Interviewer: The target is a DUF2461 domain-containing protein from a Rhodothermales bacterium: MRINPETIAFITDLAANNDRDWFAAHRSRYDEALENVKAFGESLVSRMNRADDIERHRHYRIYRDVRFSKDKTPYNPRFGISLMRRKPHLRGSYFVDIEPAQTRVVVGFWGPNSADLALIRDHIDHEGDRFREVVENPELKLVYDRLSGDALKTAPRGYRQDHPHIDLLRHKQFLFRTSFTPAETLAPAFLEDLVFALSAIRPFFDHMSDVLAHDENGVRLY

The starting binder is a nanobody, numbered sequentially along its chain: QVQLVESGGGVVQAGGSLRLSCAASGSPHRFYVMAWYRQAPGNVRRLVAAITRSFSRTNYEDSVRGRFTISRDNAENTVSLQMNSLKPEDTAIYYCNVVTFNPETLRKLDSWGQGTQVTVSS

Here is the predicted structure of the unmutated complex.
């Protein structure tokens, strides 16, 4: 299973002709490109589930909500796929965004709820060297850029500004990012190469799943 | 079994250049990561440079960035390290490292070369 050249050509042309009349005139190209991406998404989930447990996946909408945007283009010239692991035991999500100029990959935790974030921060407070070892692992750096995501500008409430791991404690999101070129996206090996990239985050996902499986006293929840 | 054939080490004057090469074979699976590590006397083995099969991604130790260039040939499964503007502190045993990935089991396997000596004279 592969991404068809016509799929990339469609989103490339959509980016250059981002209006409703053009889209209506090229609707059959969109339908074929979406069918290709959906078939690829099915293959991706099947491959990942040889060693993971993806509960569901989602294809993002092509339509933009432009009501309050300065950019009034009506379409997102990209195909996004998210993969969600089976909660509560498996935590973390994968996002794959096929764009004209790249395929972006983002993995991690976009918005832990307040209870989950408190558990993560408690873990960083008490075992911050271990957490840092996981997120700064050299093998992880071979695939992904350094840990990113939205963070507070100052210490979270209840933590000192001079905490040895204050940089980690400020995080509200815990994300890792990488990308493929268009040539790599179109290559026959792309599905296998993408599975390799997604599998590379597993030590972090396992670590976080374990952190989130215990309460503040270390008692296992499930 | 993965076979790694390293070449290109030796003795060179400071400011000079060397090119290391490593040819990998003997796996039915793709070599997803190819890398060079080095170990100076009394120190731990440390990453020098790595290159992935895809993602258009290279990674360099800060002290070699701009001086060393890693490249790979996926058809020949060969990784090379071009080392320019060599300094005495680059003196070490350089090890080739490759990572294979079994797409059926999703398992990785690291394999290491025997190492090649690089000595930079002042």
């Amino acid at each position: 299973m592969r991404i068809n050249p016509e799929t990339i050509a469609f989103i490339t042309d959509l980016a250059a002709n981002n209006d409703r009349d053009w889209f209506a005139a090229h609707r059959s190209r969109y339908d074929e490109a979406l069918e290709n991406v959906k078939a690829f998404g099915e293959s991706l989930v099947s491959r990942m589930n040889r060693a993971d447990d993806i509960e569901r996946h989602r294809h993002y909408r092509i339509y933009r909500d432009v009501r309050f945007s300065k950019d009034k283009t009506p379409y997102n010239p990209r195909f996004g796929i998210s993969l969600m692991r089976r909660k509560p035991h498996l935590r973390g999500s994968y996002f794959v965004d096929i764009e004209p100029a790249q395929t972006r990959v983002v993995v991690g935790f976009w918005g832990p709820n307040s209870a989950d974030l408190a558990l993560i921060r408690d873990h960083i407070d008490h075992e911050g060297d271990r957490f840092r070892e996981v997120v700064e692992n050299p093998e992880l750096k071979l695939v992904y850029d350094r840990l990113s995501g939205d963070a507070l500008k100052t210490a979270p409430r209840g933590y000192r500004q001079d905490h040895p791991h204050i940089d980690l404690l400020r995080h509200k999101q815990f994300l890792f990012r990488t990308s493929f070129t268009p040539a790599e996206t179109l290559a026959p090996a792309f599905l296998e190469d993408l599975v390799f990239a997604l599998s590379a985050i597993r030590p972090f996902f396992d670590h976080m799943s374990d952190v989130l499986a215990h309460d503040e006293n270390g008692v296992r929840l499930y | 079994q993965v076979q790694l054939v390293e070449s290109g080490g030796g003795v060179v004057q400071a400011g000079g250049s060397l090119r290391l090469s490593c040819a990998a074979s003997g796996s039915p699976h793709r070599f997803y990561v190819m890398a060079w590590y080095r170990q100076a006397p009394g120190n731990v083995r440390r990453l020098v440079a790595a290159i992935t099969r895809s993602f258009s991604r290279t990674n360099y130790e800060d002290s070699v960035r701009g001086r060393f260039t890693i490249s790979r040939d996926n058809a020949e499964n060969t990784v090379s390290l071009q080392m320019n503007s060599l300094k005495p502190e680059d003196t070490a045993i350089y090890y080739c490292n490759v990572v294979t990935f079994n797409p059926e089991t999703l398992r990785k396997l690291d394999s290491w070369g025997q190492g090649t000596q690089v000595t930079v004279s002042s």

Where do they meet?

Designer: On a target surface where helices and a strand bring together hydrophobic L142, V143, F180, V195 and F196, with acidic E139, D145, E184, E192 and D193 nearby. All structures and effects on binding here are computed predictions, not measurements.

Interviewer: The first step mutates the binder with R57Y in CDR2 and L106D in CDR3. What happens?

Designer: It comes out far behind the start in the prediction. R57 had a salt bridge to target D145 and hydrogen bonds to nearby backbone, while L106 lay against target A51 and V195. The variant cannot be placed reliably. Losing arginine's bonds or bringing a charge to a hydrophobic patch could each be responsible.

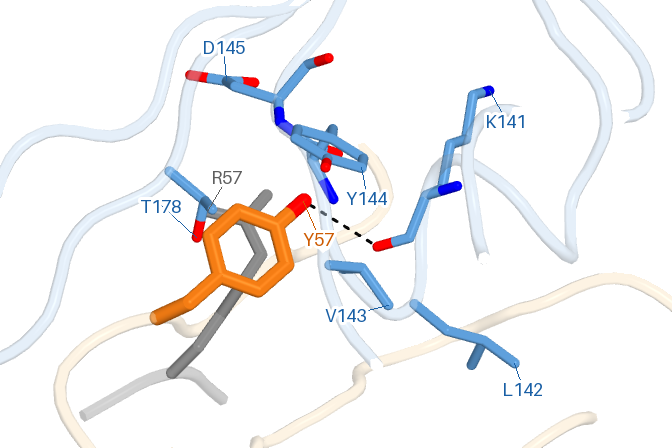
R57Y near target V143, Y144 and D145, with the old side chain gray, the new one orange and target residues blue. Here and below, any dashes link polar atoms that lie close in one sampled model; the discussion ignores those that don't recur across predictions.

Interviewer: What about F101L in CDR3?

Designer: The modelled interface improves, making this the current lead. Phenylalanine touched target V195, F196 and S199, whereas leucine keeps only F196. The contacts don't explain the gain, though a smaller side chain may fit more comfortably.

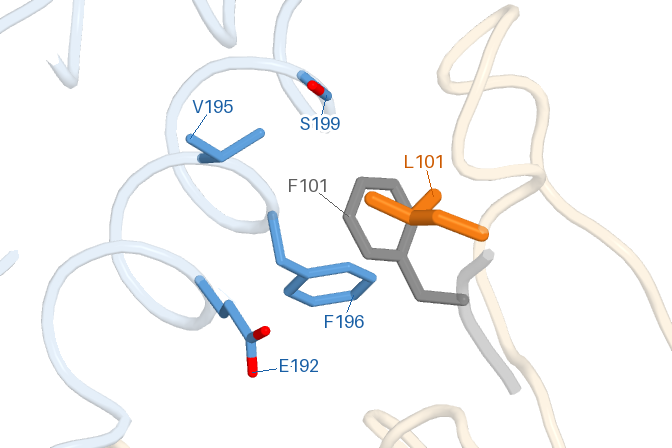
F101L beside target V195, F196 and S199.

Interviewer: And L101V at the same position?

Designer: That is predicted to diminish binding sharply, so leucine stays. Valine still reaches target F196, but binder F55 loses touch with target T178 and A197. Perhaps the shorter, beta-branched side chain changes how the binder sits.

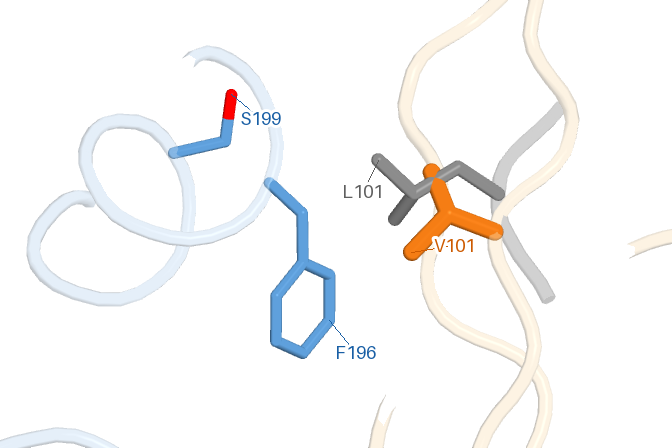
L101V beside target F196 and S199.

Interviewer: How does F55T in CDR2 fare with K108Y in CDR3?

Designer: The pair falls far behind the current lead in the prediction. F55 rested against target V143, T178, F180 and A197, and K108 formed a salt bridge with target E139. With no dependable pose for the variant, the damage is hard to assign.

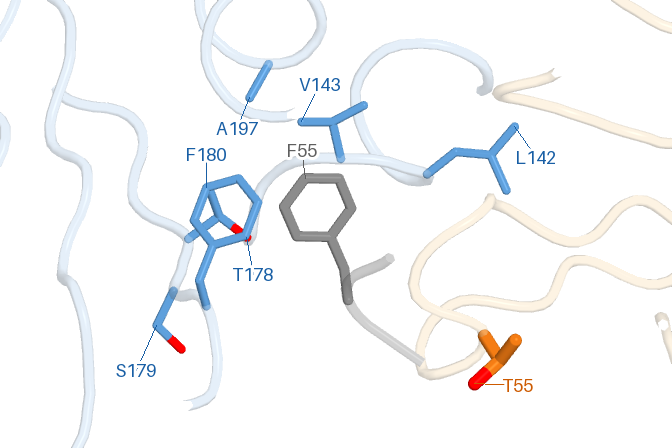
F55T laid onto the earlier design's pose, near target V143, T178, F180 and A197.

Interviewer: And K108Y alone?

Designer: The modelled interface deteriorates severely. Tyrosine lies along target F196, S199 and A200 and hydrogen-bonds to the backbone there, but the salt bridge to E139 is gone. Leaving that acid without a partner may cost more than the ring gains.

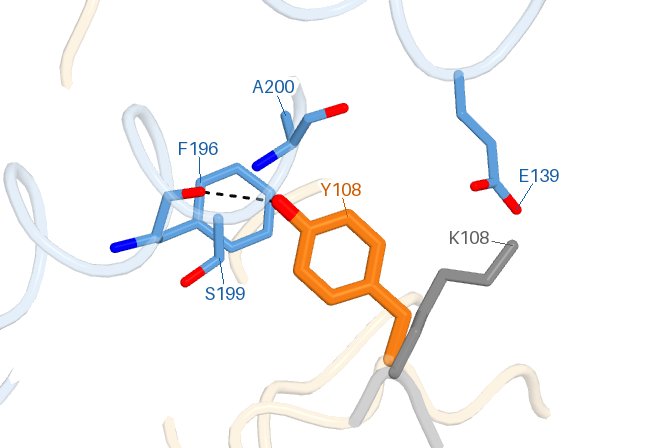
K108Y among target E139, F196, S199 and A200.

Interviewer: The next step combines T52L in CDR2 with L101I, P103V and K108F in CDR3.

Designer: It comes out behind in the prediction and is dropped. L52 adds target V143 to threonine's contact with L142, I101 keeps F196, and V103 retains the backbone hydrogen bond to target R50. F108 trades the salt bridge for packing, and binder D110 now sits near target E139. Repulsion between those acids is plausible, but the four mutations aren't separated.

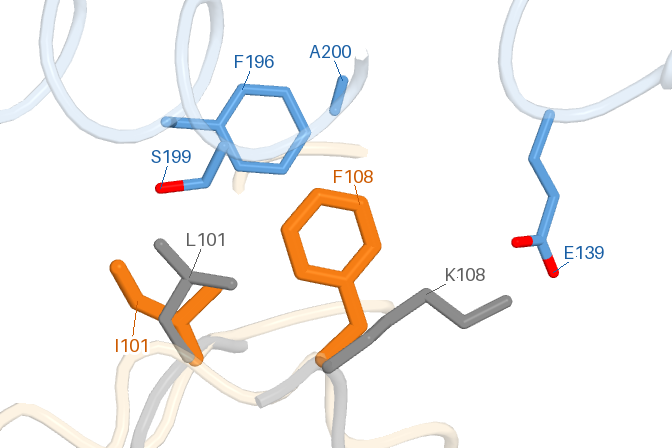
K108F and L101I near target E139, F196, S199 and A200.

Interviewer: What does Y32T in CDR1 do together with F55T?

Designer: It is predicted to diminish binding greatly. Y32 leaned on target F196, and F55 on the patch around F180. No trustworthy pose emerges, possibly because two small threonines cannot replace that aromatic packing in this design.

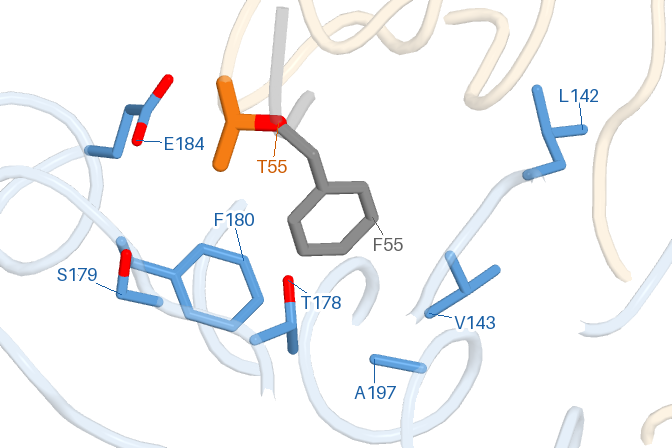
F55T near target V143, F180, E184 and A197.

Interviewer: And R30K, also in CDR1?

Designer: The prediction is about level, and R30 stays. Lysine keeps the contact with target A189 but loses the salt bridge to E192, which suggests that this bridge contributes little.

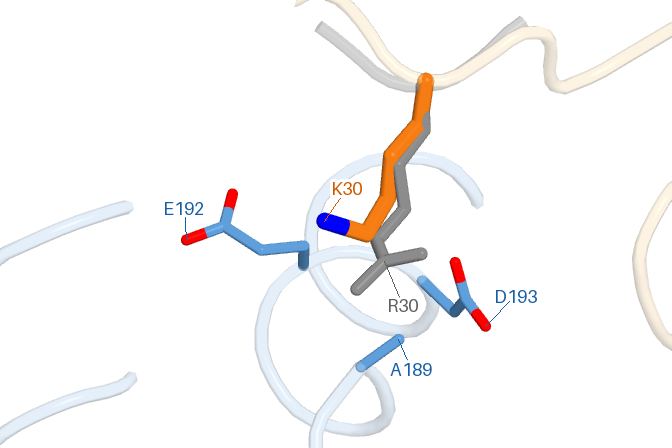
R30K beside target A189, E192 and D193.

Interviewer: What about K108Y with its CDR3 neighbour D110H?

Designer: Together they are predicted to boost binding, and both enter the current lead. D110 had no stable contact, whereas H110 touches and hydrogen-bonds to target E139. In place of lysine's salt bridge, Y108 packs against E139, L142, F196, S199 and A200 and bonds to the F196 backbone. The pose shifts, drawing binder F55 off target V143 and T178.

Since K108Y alone fell far behind, D110H makes the difference alongside tyrosine, probably by giving E139 a new partner and removing a like charge.

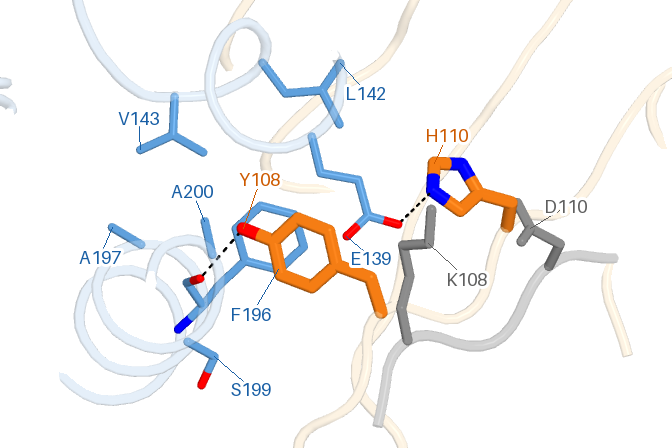
K108Y and D110H among target E139, L142, F196 and A200.

Interviewer: Staying in CDR3, what of T100P with P103G?

Designer: The modelled interface deteriorates badly. T100 only grazed target F196, and the backbone of P103 hydrogen-bonded to target R50. The variant's placement is uncertain. Proline restricts a backbone and glycine loosens it, so the loop's shape may be disturbed.

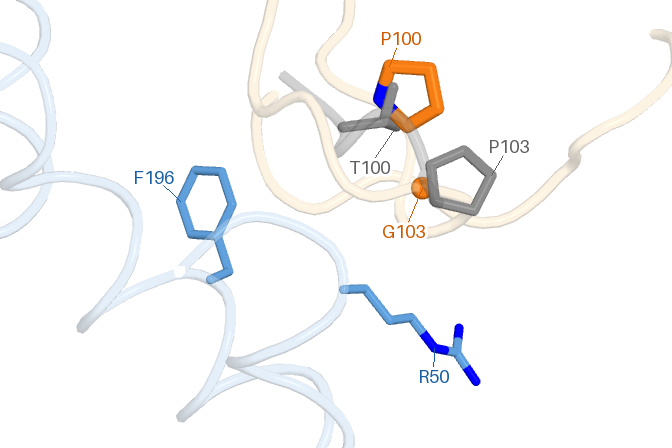
P103G and T100P near target R50 and F196.

Interviewer: And P103Q with E104G?

Designer: They leave the prediction essentially unchanged and aren't kept. Q103 preserves the backbone bond to target R50 and adds a hydrogen bond to target R47. G104, like the glutamate, merely brushes target R50 and A51. Proline itself therefore seems dispensable at 103.

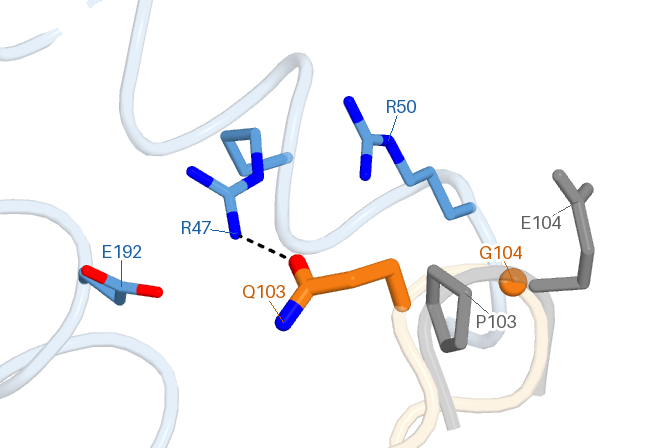
P103Q and E104G near target R47, R50 and E192.

Interviewer: Back in CDR2, how does T52M with F55T do?

Designer: It comes out ahead in the prediction and becomes the current lead. T52 hardly reached target E184, while methionine packs against V143 and F196. F55 had no lasting contact after the pose shift, and threonine now meets F180 and E184. The earlier F55T steps removed a ring that was still engaged, which may explain the contrast, although neither mutation is tested alone.

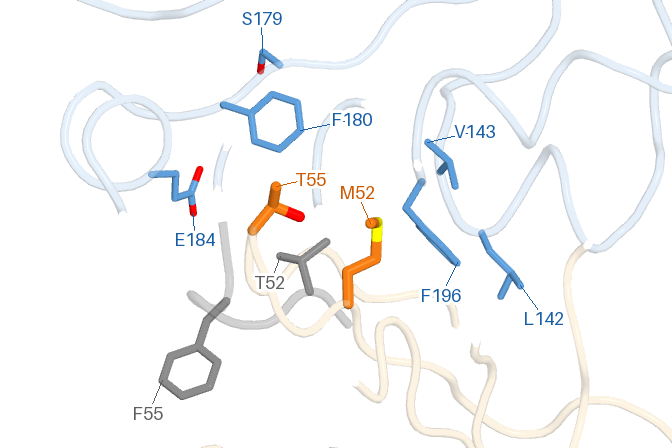
T52M and F55T among target V143, F180, E184 and F196.

Interviewer: What happens when L101F restores the starting residue?

Designer: The design drops far behind in the prediction. The ring adds target V195 and S199 to leucine's F196 contact, while binder T55 loses target E184. Leucine has now beaten phenylalanine in two backgrounds, suggesting that fit matters more here than bulk.

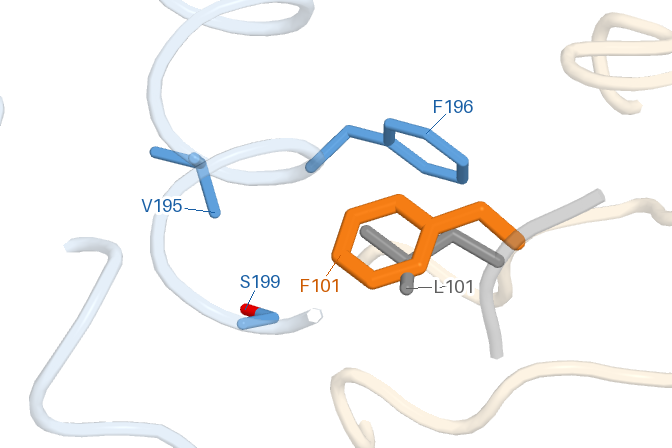
L101F beside target V195, F196 and S199.

Interviewer: And R57H with Y108W?

Designer: That pair is predicted to diminish binding. H57 hydrogen-bonds to target T178 and the S179 backbone, giving up arginine's hold on V143, Y144 and D145. W108 packs broadly but exchanges tyrosine's bond to the F196 backbone for one to S199. Either exchange could be the cause.

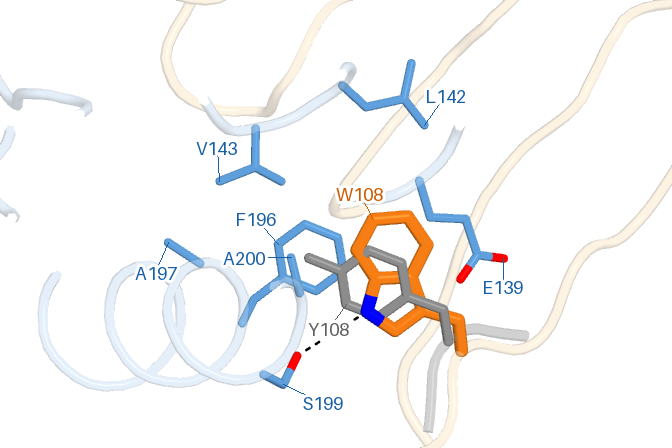
Y108W among target E139, L142, F196 and S199.

Interviewer: How about T105P with Y108N, both in CDR3?

Designer: The modelled interface deteriorates steeply, leaving no convincing pose. T105 only skimmed target A51, but Y108 spanned E139, F196, S199 and A200. Asparagine is probably too small and polar to replace it, and proline may also distort the loop.

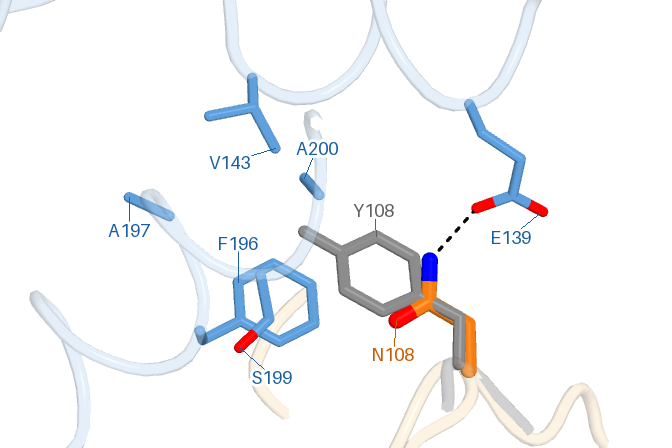
Y108N near target E139, F196, S199 and A200.

Interviewer: What about Y32T with the CDR2 mutations S54G, S56G and R57F?

Designer: The set is predicted to boost binding, and all four are kept. F57 gives up arginine's bonds around target Y144 and D145, packing on V143, S179 and F180 while its backbone bonds to E184. T32 retains the F196 contact. G54 only brushes D193, where serine packed, and position 56 still scarcely meets E184. The glycines may help the loop seat the ring, but no single mutation can take the credit.

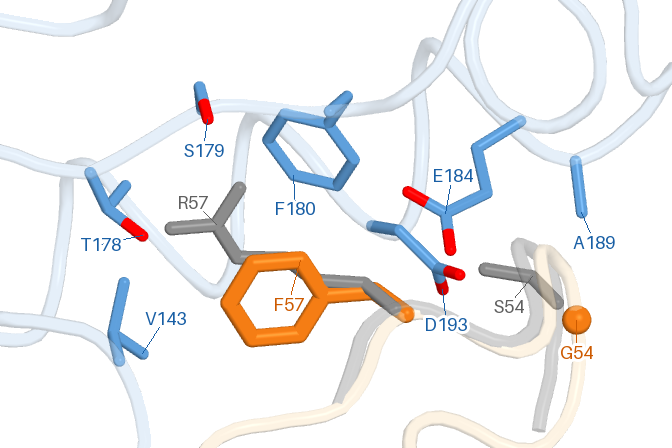
R57F and S54G, with the old binder laid onto the new pose, near target V143, F180, E184 and D193.

Interviewer: Which design is best overall?

Designer: That one, which comes out far ahead of the start in the prediction and has a confidently modelled interface. It carries Y32T, T52M, S54G, F55T, S56G, R57F, F101L, K108Y and D110H: QVQLVESGGGVVQAGGSLRLSCAASGSPHRFTVMAWYRQAPGNVRRLVAAIMRGTGFTNYEDSVRGRFTISRDNAENTVSLQMNSLKPEDTAIYYCNVVTLNPETLRYLHSWGQGTQVTVSS

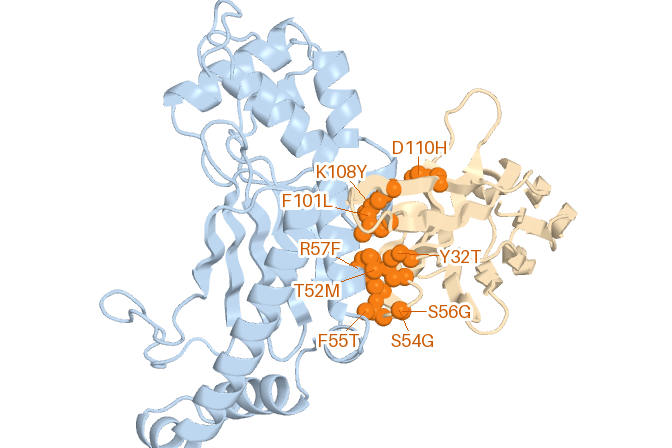
The whole final complex, with the target pale blue, the binder pale orange and side chains that differ from the start as orange spheres.

Interviewer: So what does this target want from a binder?

Designer: The predictions favor surrounding target F196, here with binder T32, V33, M52, V99, L101 and Y108. The clearest preferences are leucine at 101, and tyrosine at 108 accompanied by H110 to partner target E139. In CDR2, on evidence from combined mutations, they favor hydrophobic M52 and F57 against target F180, with a small polar T55 bonding to D193. Binder framework residues Y37 and L47 cover target L142, while positions 30, 103 and 104 tolerate some change.

They disfavor phenylalanine or valine at 101, and an aromatic at 108 while D110 remains. Less certainly, they also argue against a small polar residue at 108, an acid at 106 and new prolines in CDR3.